# Nanobody mutations against Trypanosoma dynein light chain roadblock

Target, dynein light chain roadblock from Trypanosoma: MTSERVESVLELITYTKGVAGAVVCNRNGEPIRDSFQDLDRNRAVAYSNMAADLARDAALLFSADESLDAVRVRSLNNEIIIKCHEEFLLVVIQELTK

Starting nanobody binder, numbered sequentially along the chain: QVQLQESGGGLVQAGDSLRLSCTTSGSIFSNARIGWFRQAPGEEREFGASITSGDSTRYADSVKGRFTISRDNAKNTVYLQMNSLKAEDTAVYYCAAHVRKSAGSLSAYTYWGQGTQVTVSS

A model of the two together, with the target as the first chain:
Amino acid sequence: MTSERVESVLELITYTKGVAGAVVCNRNGEPIRDSFQDLDRNRAVAYSNMAADLARDAALLFSADESLDAVRVRSLNNEIIIKCHEEFLLVVIQELTK
Amino acid sequence: QVQLQESGGGLVQAGDSLRLSCTTSGSIFSNARIGWFRQAPGEEREFGASITSGDSTRYADSVKGRFTISRDNAKNTVYLQMNSLKAEDTAVYYCAAHVRKSAGSLSAYTYWGQGTQVTVSS
């Protein structure tokens, strides 16, 4: 995913109804790009760290020849989606409005 | 009730400049990440530029160097200065605002304007 495509994807996702924000990070949990406001920078770090831990642990549920595609964590009113793509994770935080 | 109001669209010639405005209420403006998006007929909506409440900016590569996003806190307005316009910049331009529902919330409000037409003839 090119740098241009990452920024455009993050902006488009963020302006989708219900989305609170998004972050792209590496597999070590280091954030690369996010769509949080300046005052919320700590959230990008926290979500990136947690997403990396969750993806690593969730991958252990599957055989070594099957790559983890995504992790979905749902609470009563919110969902956090961690999409695995090569060396990167895309983390999307959204409100459930069903 | 209209939460965002775009203005400044119109018909111009290639090479011309045009400034779009997006005016909001003070409560939306002070807490919002505000962006400009565009959509040409038959195409998907495309990101153009965005600015945070702290003046941090982003641009799509297709407009970098030609477009400048800025904010005027006194007028609750975000501007998109478009220079060196090209025919491919022809589109409906939308402003959008992304506003956290509260500090510490995982939820946000998203508002979209109705759009303003920009047509660049050559």

All structures and binding outcomes here were predicted computationally, and none was measured.

## 1. Alanine 108 to histidine, tyrosine 109 to threonine

In the binder's CDR3, Ala108 grazed target Val19 and Ala20, while Tyr109 had no lasting contact. Following both mutations, the target was predicted to be bound better than by the starting nanobody, and the variant became the parent sequence. His108 rested against Ala20, and Thr109 stayed clear of the target. The ring may have filled space left by alanine, though neither mutation was tested alone.

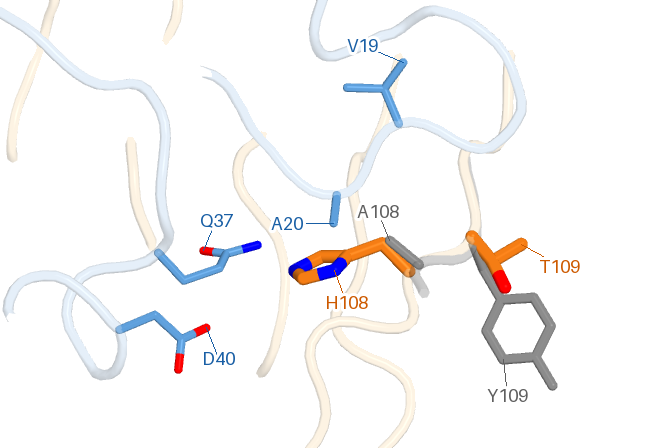
Alanine 108 to histidine and tyrosine 109 to threonine near target Val19 and Ala20, with old side chains gray, new ones orange and target residues blue. These views use one predicted model apiece and draw its polar contacts as dashes; the description keeps to bonds found in a majority of the models.

## 2. Alanine 96 to isoleucine, leucine 106 to tyrosine

In CDR3, Ala96 lay against target Tyr15, and Leu106 against Ala20, Arg43 and Ile93. Predicted recognition of the target was far poorer than in the parent sequence, which was retained. The variant had no reliable placement on the target. Either larger side chain might have crowded the interface.

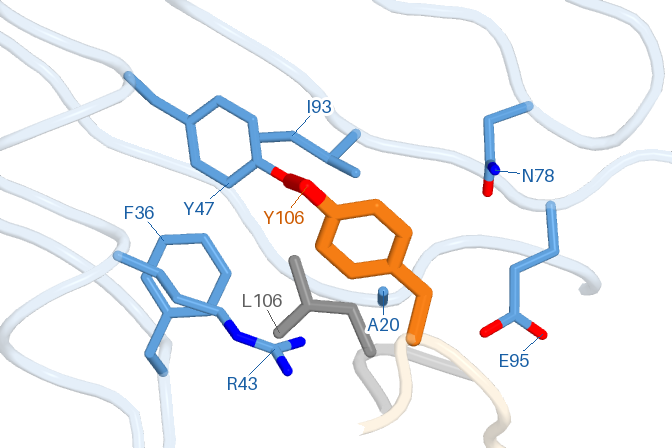
Leucine 106 to tyrosine, with target Ala20, Arg43 and Ile93.

## 3. Serine 107 to threonine

CDR3 Ser107 hydrogen-bonded to target Glu95. The mutation likely left complex formation about unaffected and was not kept. Thr107 only brushed Glu95, while binder Asn31 gained a backbone hydrogen bond to target Gln37. The serine's bond was perhaps dispensable, or its loss was offset.

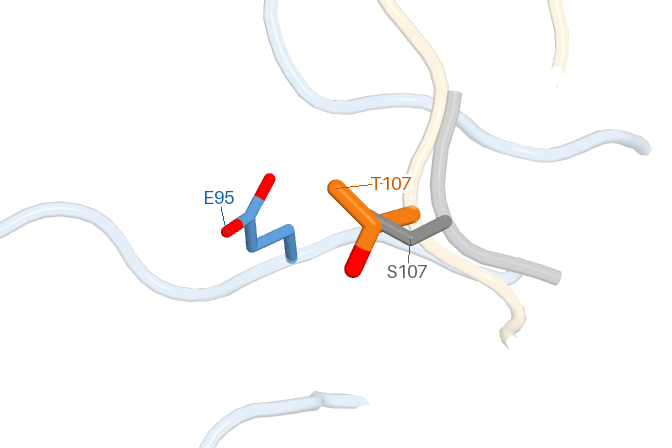
Serine 107 to threonine beside target Glu95.

## 4. Histidine 98 to asparagine, glycine 104 to serine

CDR3 His98 nestled against target Thr14, Tyr15 and Ala20, hydrogen-bonding to the backbones of Thr14 and Val19 and, through its own backbone, to Gln37. Gly104, in the same loop, skimmed target Arg43. Following these mutations, the target was expected to be bound worse than by the parent sequence, so both were dropped. No dependable complex emerged. Losing the well-connected ring was a plausible cause, but serine could also have constrained the loop.

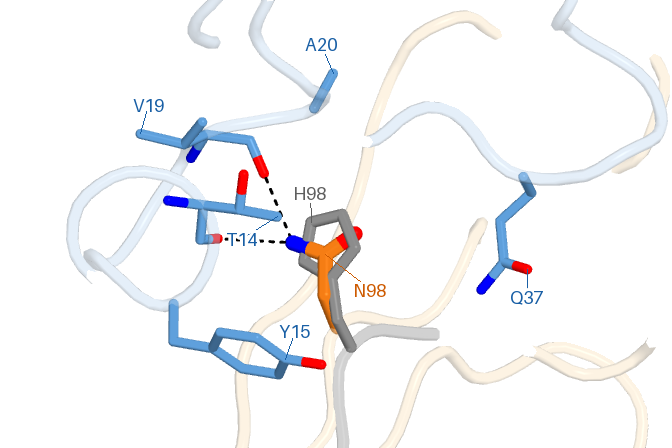
Histidine 98 to asparagine among target Thr14, Tyr15, Val19, Ala20 and Gln37.

## 5. Histidine 108 to tryptophan

The binder's His108 sat against target Ala20. In the tryptophan variant, modelled recognition was poorer than in the parent sequence, and histidine stayed. The binding arrangement was uncertain. Tryptophan's fused rings may have been too bulky for this spot.

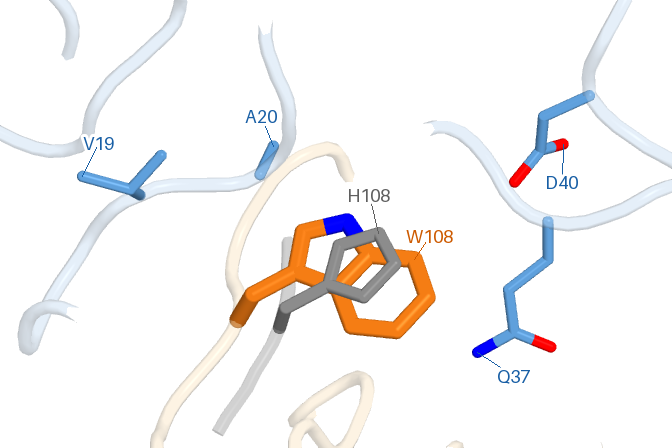
Histidine 108 to tryptophan near target Val19 and Ala20.

## 6. Arginine 58 to tyrosine

CDR2 Arg58 formed salt bridges with target Glu7 and Glu11 and hydrogen-bonded to the Asp34 backbone. Tyrosine was predicted to favor complex formation over the parent sequence and was carried forward. Tyr58 lay against target Arg33 and hydrogen-bonded to Arg41. Elsewhere, binder Gly35 gained a backbone hydrogen bond to target Tyr15, and binder Lys64 lost a salt bridge to target Glu4. A neutral aromatic ring probably suited the target's nearby arginines better than another positive charge did.

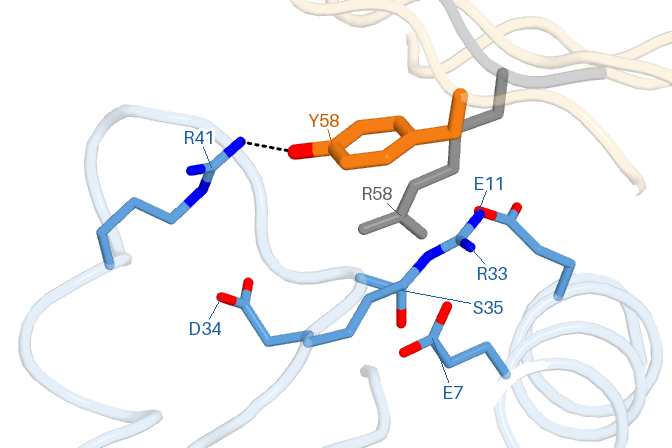
Arginine 58 to tyrosine, with target Glu7, Glu11, Arg33 and Arg41.

## 7. Arginine 33 to leucine

The binder's own Arg33, in CDR1, formed a salt bridge with target Glu11, a backbone hydrogen bond to Tyr15 and close contacts with Tyr15 and Ser35. It also sat near the like charges of target Arg33 and Arg41. Following the mutation, the target was predicted to be bound far worse than by the parent sequence, so arginine remained. The variant could not be placed with confidence. Pairing with Glu11 apparently mattered more than relieving any repulsion.

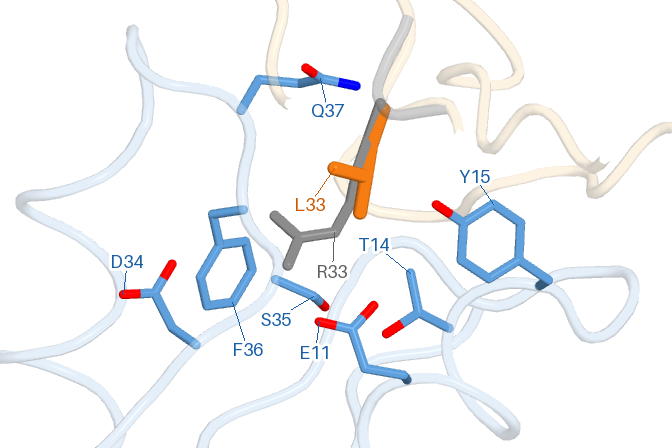
Arginine 33 to leucine, laid onto the parent sequence's pose, with target Glu11, Tyr15 and Ser35.

## 8. Histidine 98 to asparagine

This trial changed only binder His98, which still contacted target Thr14, Tyr15, Val19, Ala20 and Gln37. Computed recognition was far poorer than in the parent sequence, and the mutation was discarded. Again no trustworthy complex formed. Asparagine can make hydrogen bonds, so histidine's reach and flat packing surface were probably what it lacked.

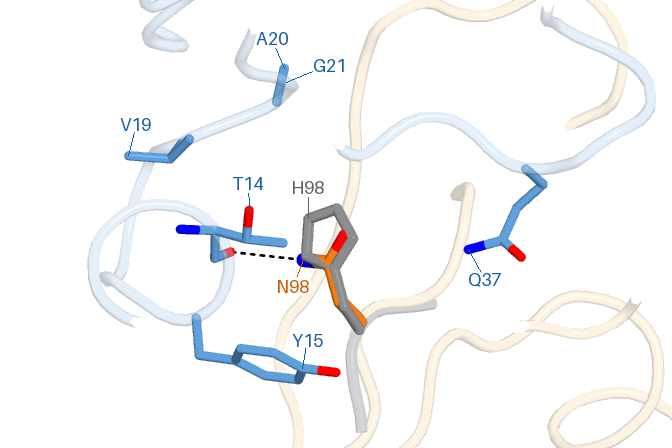
Histidine 98 to asparagine beside target Thr14, Tyr15, Val19 and Ala20.

## 9. Tyrosine 58 to histidine

Binder Tyr58 leaned on target Arg33 and hydrogen-bonded to Arg41. Histidine likely disfavored complex formation relative to the parent sequence and was not adopted. His58 still met Arg33 but lost the Arg41 bond, suggesting that tyrosine's larger ring or its hydroxyl added something.

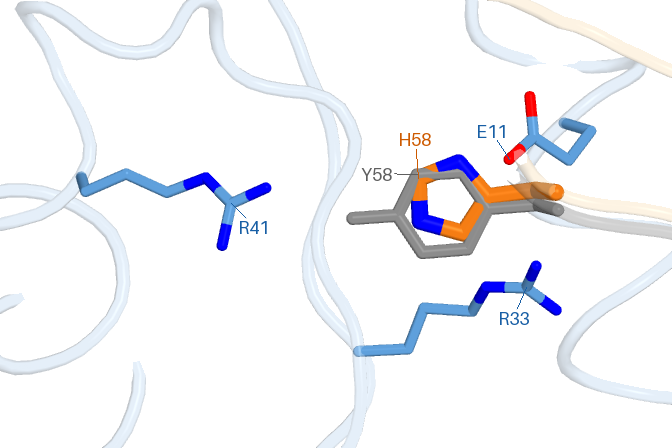
Tyrosine 58 to histidine near target Arg33 and Arg41.

## 10. Threonine 52 to valine

CDR2 Thr52 hydrogen-bonded to target Asp38. With valine there, the target was expected to be bound worse than by the parent sequence, so threonine stayed. Val52 made no persistent contact. Valine has nearly threonine's shape but no hydroxyl, which pointed to the lost hydrogen bond as the cause.

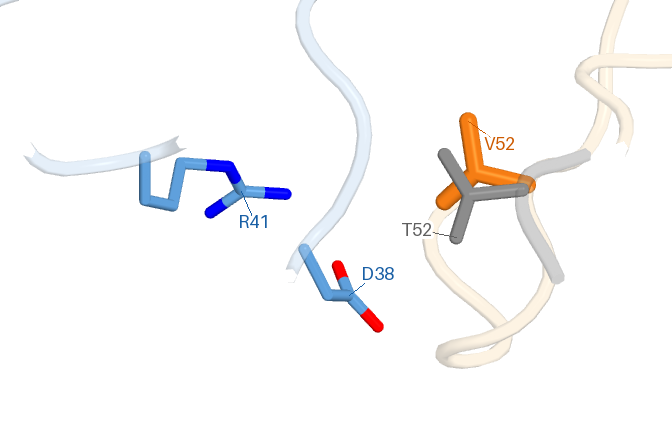
Threonine 52 to valine near target Asp38 and Arg41.

## 11. Threonine 110 to alanine

CDR3 Thr110 rested on target Tyr15. In the alanine variant, predicted recognition improved over the parent sequence, which it replaced. Ala110 touched both Tyr15 and Thr16, and binder His108 gained a backbone-to-backbone hydrogen bond with target Gly18. Binder Arg33 lost its hydrogen bond to Tyr15, and His98 lost its Thr14 bond and Ala20 packing. The smaller side chain may have let CDR3 settle closer to this target loop.

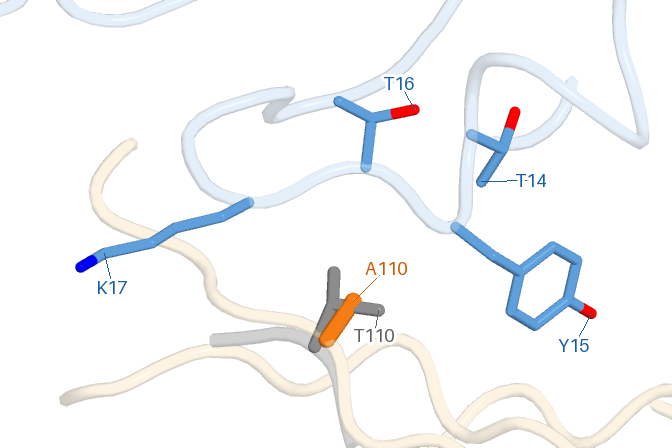
Threonine 110 to alanine beside target Tyr15 and Thr16.

## 12. Glycine 54 to serine, leucine 106 to glutamate

CDR2 Gly54 grazed target Asp38, and CDR3 Leu106 lay against target Ala20 and Arg43. Together the mutations were predicted to favor complex formation, and both entered the parent sequence. Ser54 hydrogen-bonded to Asp38, Glu106 formed a salt bridge with Arg43, and binder His98 added a hydrogen bond to target Gln37. Each new side chain complemented a charged neighbor, so either or both could have helped.

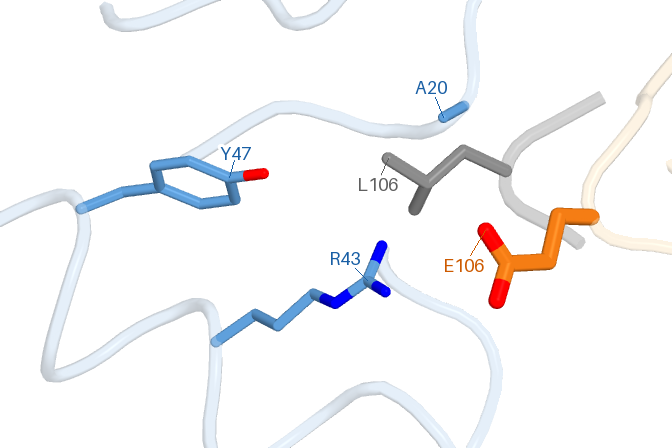
Leucine 106 to glutamate near target Ala20 and Arg43.

## 13. Valine 99 to glutamine

CDR3 Val99 made only glancing contact with target Gln37. Following the mutation, the target was predicted to be bound about as well as by the parent sequence, which was kept. Gln99 was equally peripheral. Binder Ser54 and Arg100 lost their links to target Asp38 and Asp40, respectively, so those links may not have been essential.

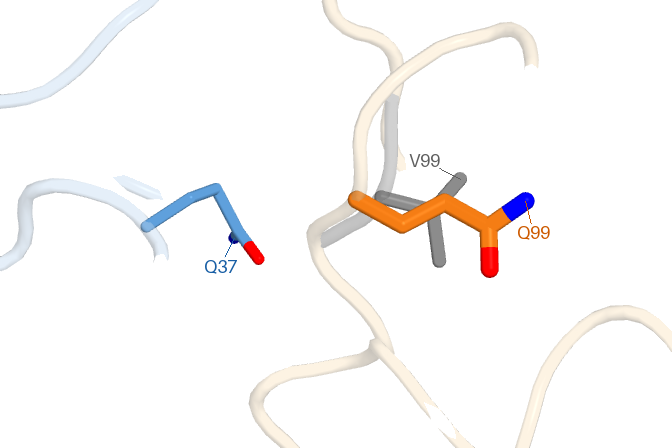
Valine 99 to glutamine beside target Gln37.

## 14. Arginine 33 to alanine, threonine 109 to isoleucine

Binder Arg33 paired with target Glu11 and touched Tyr15 and Ser35, while Thr109 brushed target Lys17 and Gly18. Modelled recognition was far poorer than in the parent sequence, and neither mutation was kept. The nanobody shifted, leaving Ala33 against target Gln37 and Ile109 without a stable contact. Binder Gly35, Ser50 and Tyr58 lost their respective contacts with target Tyr15, Glu11 and Arg33. Given trial 7, removing the arginine was the likelier cause.

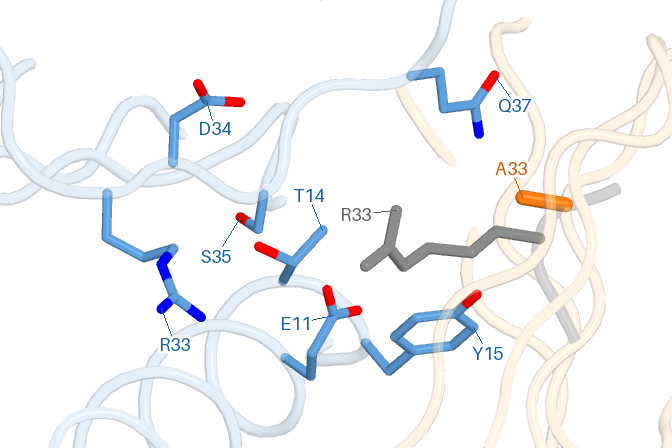
Arginine 33 to alanine, with target Glu11, Tyr15, Ser35 and Gln37.

## 15. Isoleucine 34 to methionine, tyrosine 58 to leucine

CDR1 Ile34 skimmed target Tyr15, and binder Tyr58 lay against target Arg33. The pair likely disfavored complex formation relative to the parent sequence and was dropped. Met34 remained marginal, while Leu58 left Arg33 and just reached Glu11. Binder Gly35 and Ser50 lost their hydrogen bonds to the target. Losing the aromatic ring may have been responsible, although methionine could have contributed.

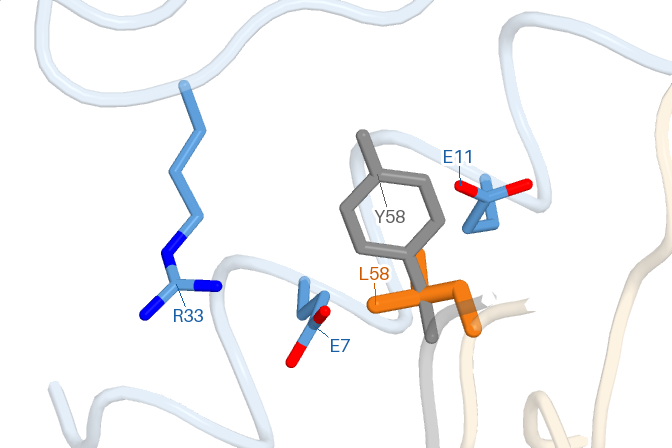
Tyrosine 58 to leucine near target Glu11 and Arg33.

## 16. Histidine 98 to arginine

Binder His98 packed against target Thr14 and Tyr15 and hydrogen-bonded to Gln37 and the Val19 backbone. Following the mutation, the target was expected to be bound far worse than by the parent sequence, so histidine stayed. Arg98 kept the packing and bonded to the backbones of Thr14, Val19 and Ala20, but lost Gln37. Binder Arg33 and Gly35 also lost contacts. The long, charged side chain may have disturbed the surrounding fit, though the contacts did not fully explain so large a drop.

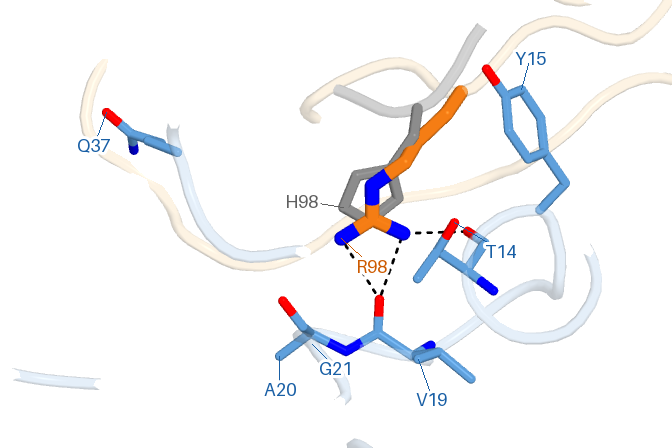
Histidine 98 to arginine among target Thr14, Tyr15, Val19, Ala20 and Gln37.

## 17. Alanine 96 to methionine, arginine 100 to histidine

In CDR3, Ala96 touched target Tyr15 and Arg100 formed a salt bridge with target Asp40. Predicted recognition was far poorer than in the parent sequence, and both mutations were rejected. No convincing complex was obtained. As in trial 2, bulk at position 96 might have crowded Tyr15, but the loss of charge at 100 could also have mattered.

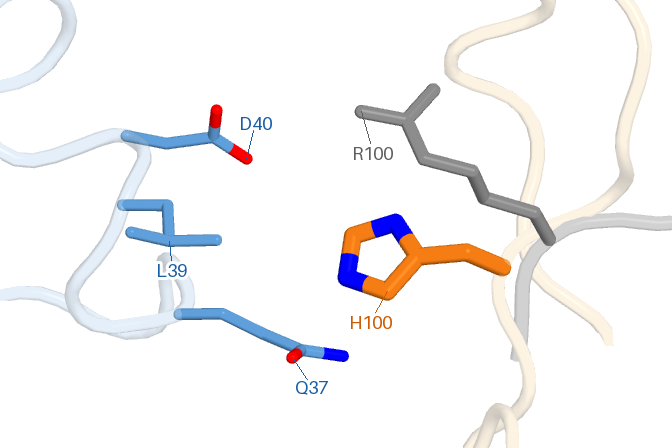
Arginine 100 to histidine near target Gln37 and Asp40.

## What the target wanted from a binder

The best design came from trial 12 and carried Ser54, Tyr58, Glu106, His108, Thr109 and Ala110. It had a confidently modelled interface and was predicted to bind far better than the starting nanobody.

Final sequence: QVQLQESGGGLVQAGDSLRLSCTTSGSIFSNARIGWFRQAPGEEREFGASITSSDSTYYADSVKGRFTISRDNAKNTVYLQMNSLKAEDTAVYYCAAHVRKSAGSESHTAYWGQGTQVTVSS

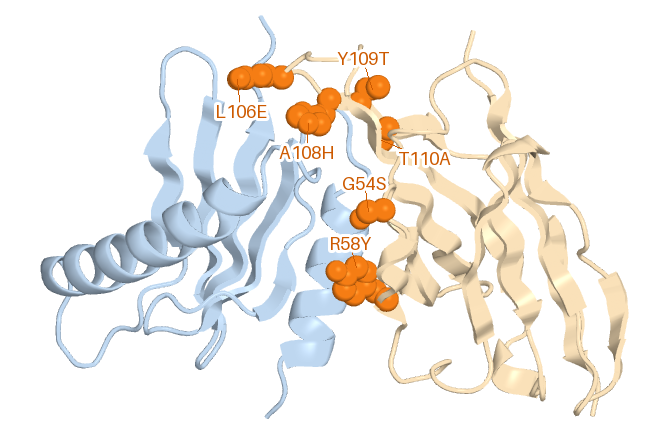
The final complex, with the target pale blue, the binder pale orange and side chains that differ from the start as orange spheres.

The predictions favored enclosing target Tyr15 with binder Arg33, Phe37, Ala96, His98, Ala110 and Trp112. The clearest preferences were arginine at 33, paired with target Glu11, and histidine at 98, where both a shorter and a longer polar side chain fared far worse.

They also favored tyrosine at 58 against target Arg33, a small residue at 110, and histidine over tryptophan at 108. Threonine was preferred to valine at 52, although Ser54 made the hydrogen bond to target Asp38 in the final model. Ser54 and Glu106, which faced target Arg43, were supported only as a pair. Positions 99 and 107 tolerated the substitutions tried.

The predictions argued against removing the charge at 33, replacing His98 or giving up Tyr58. Enlarging Ala96 also looked risky, though it was never tested alone.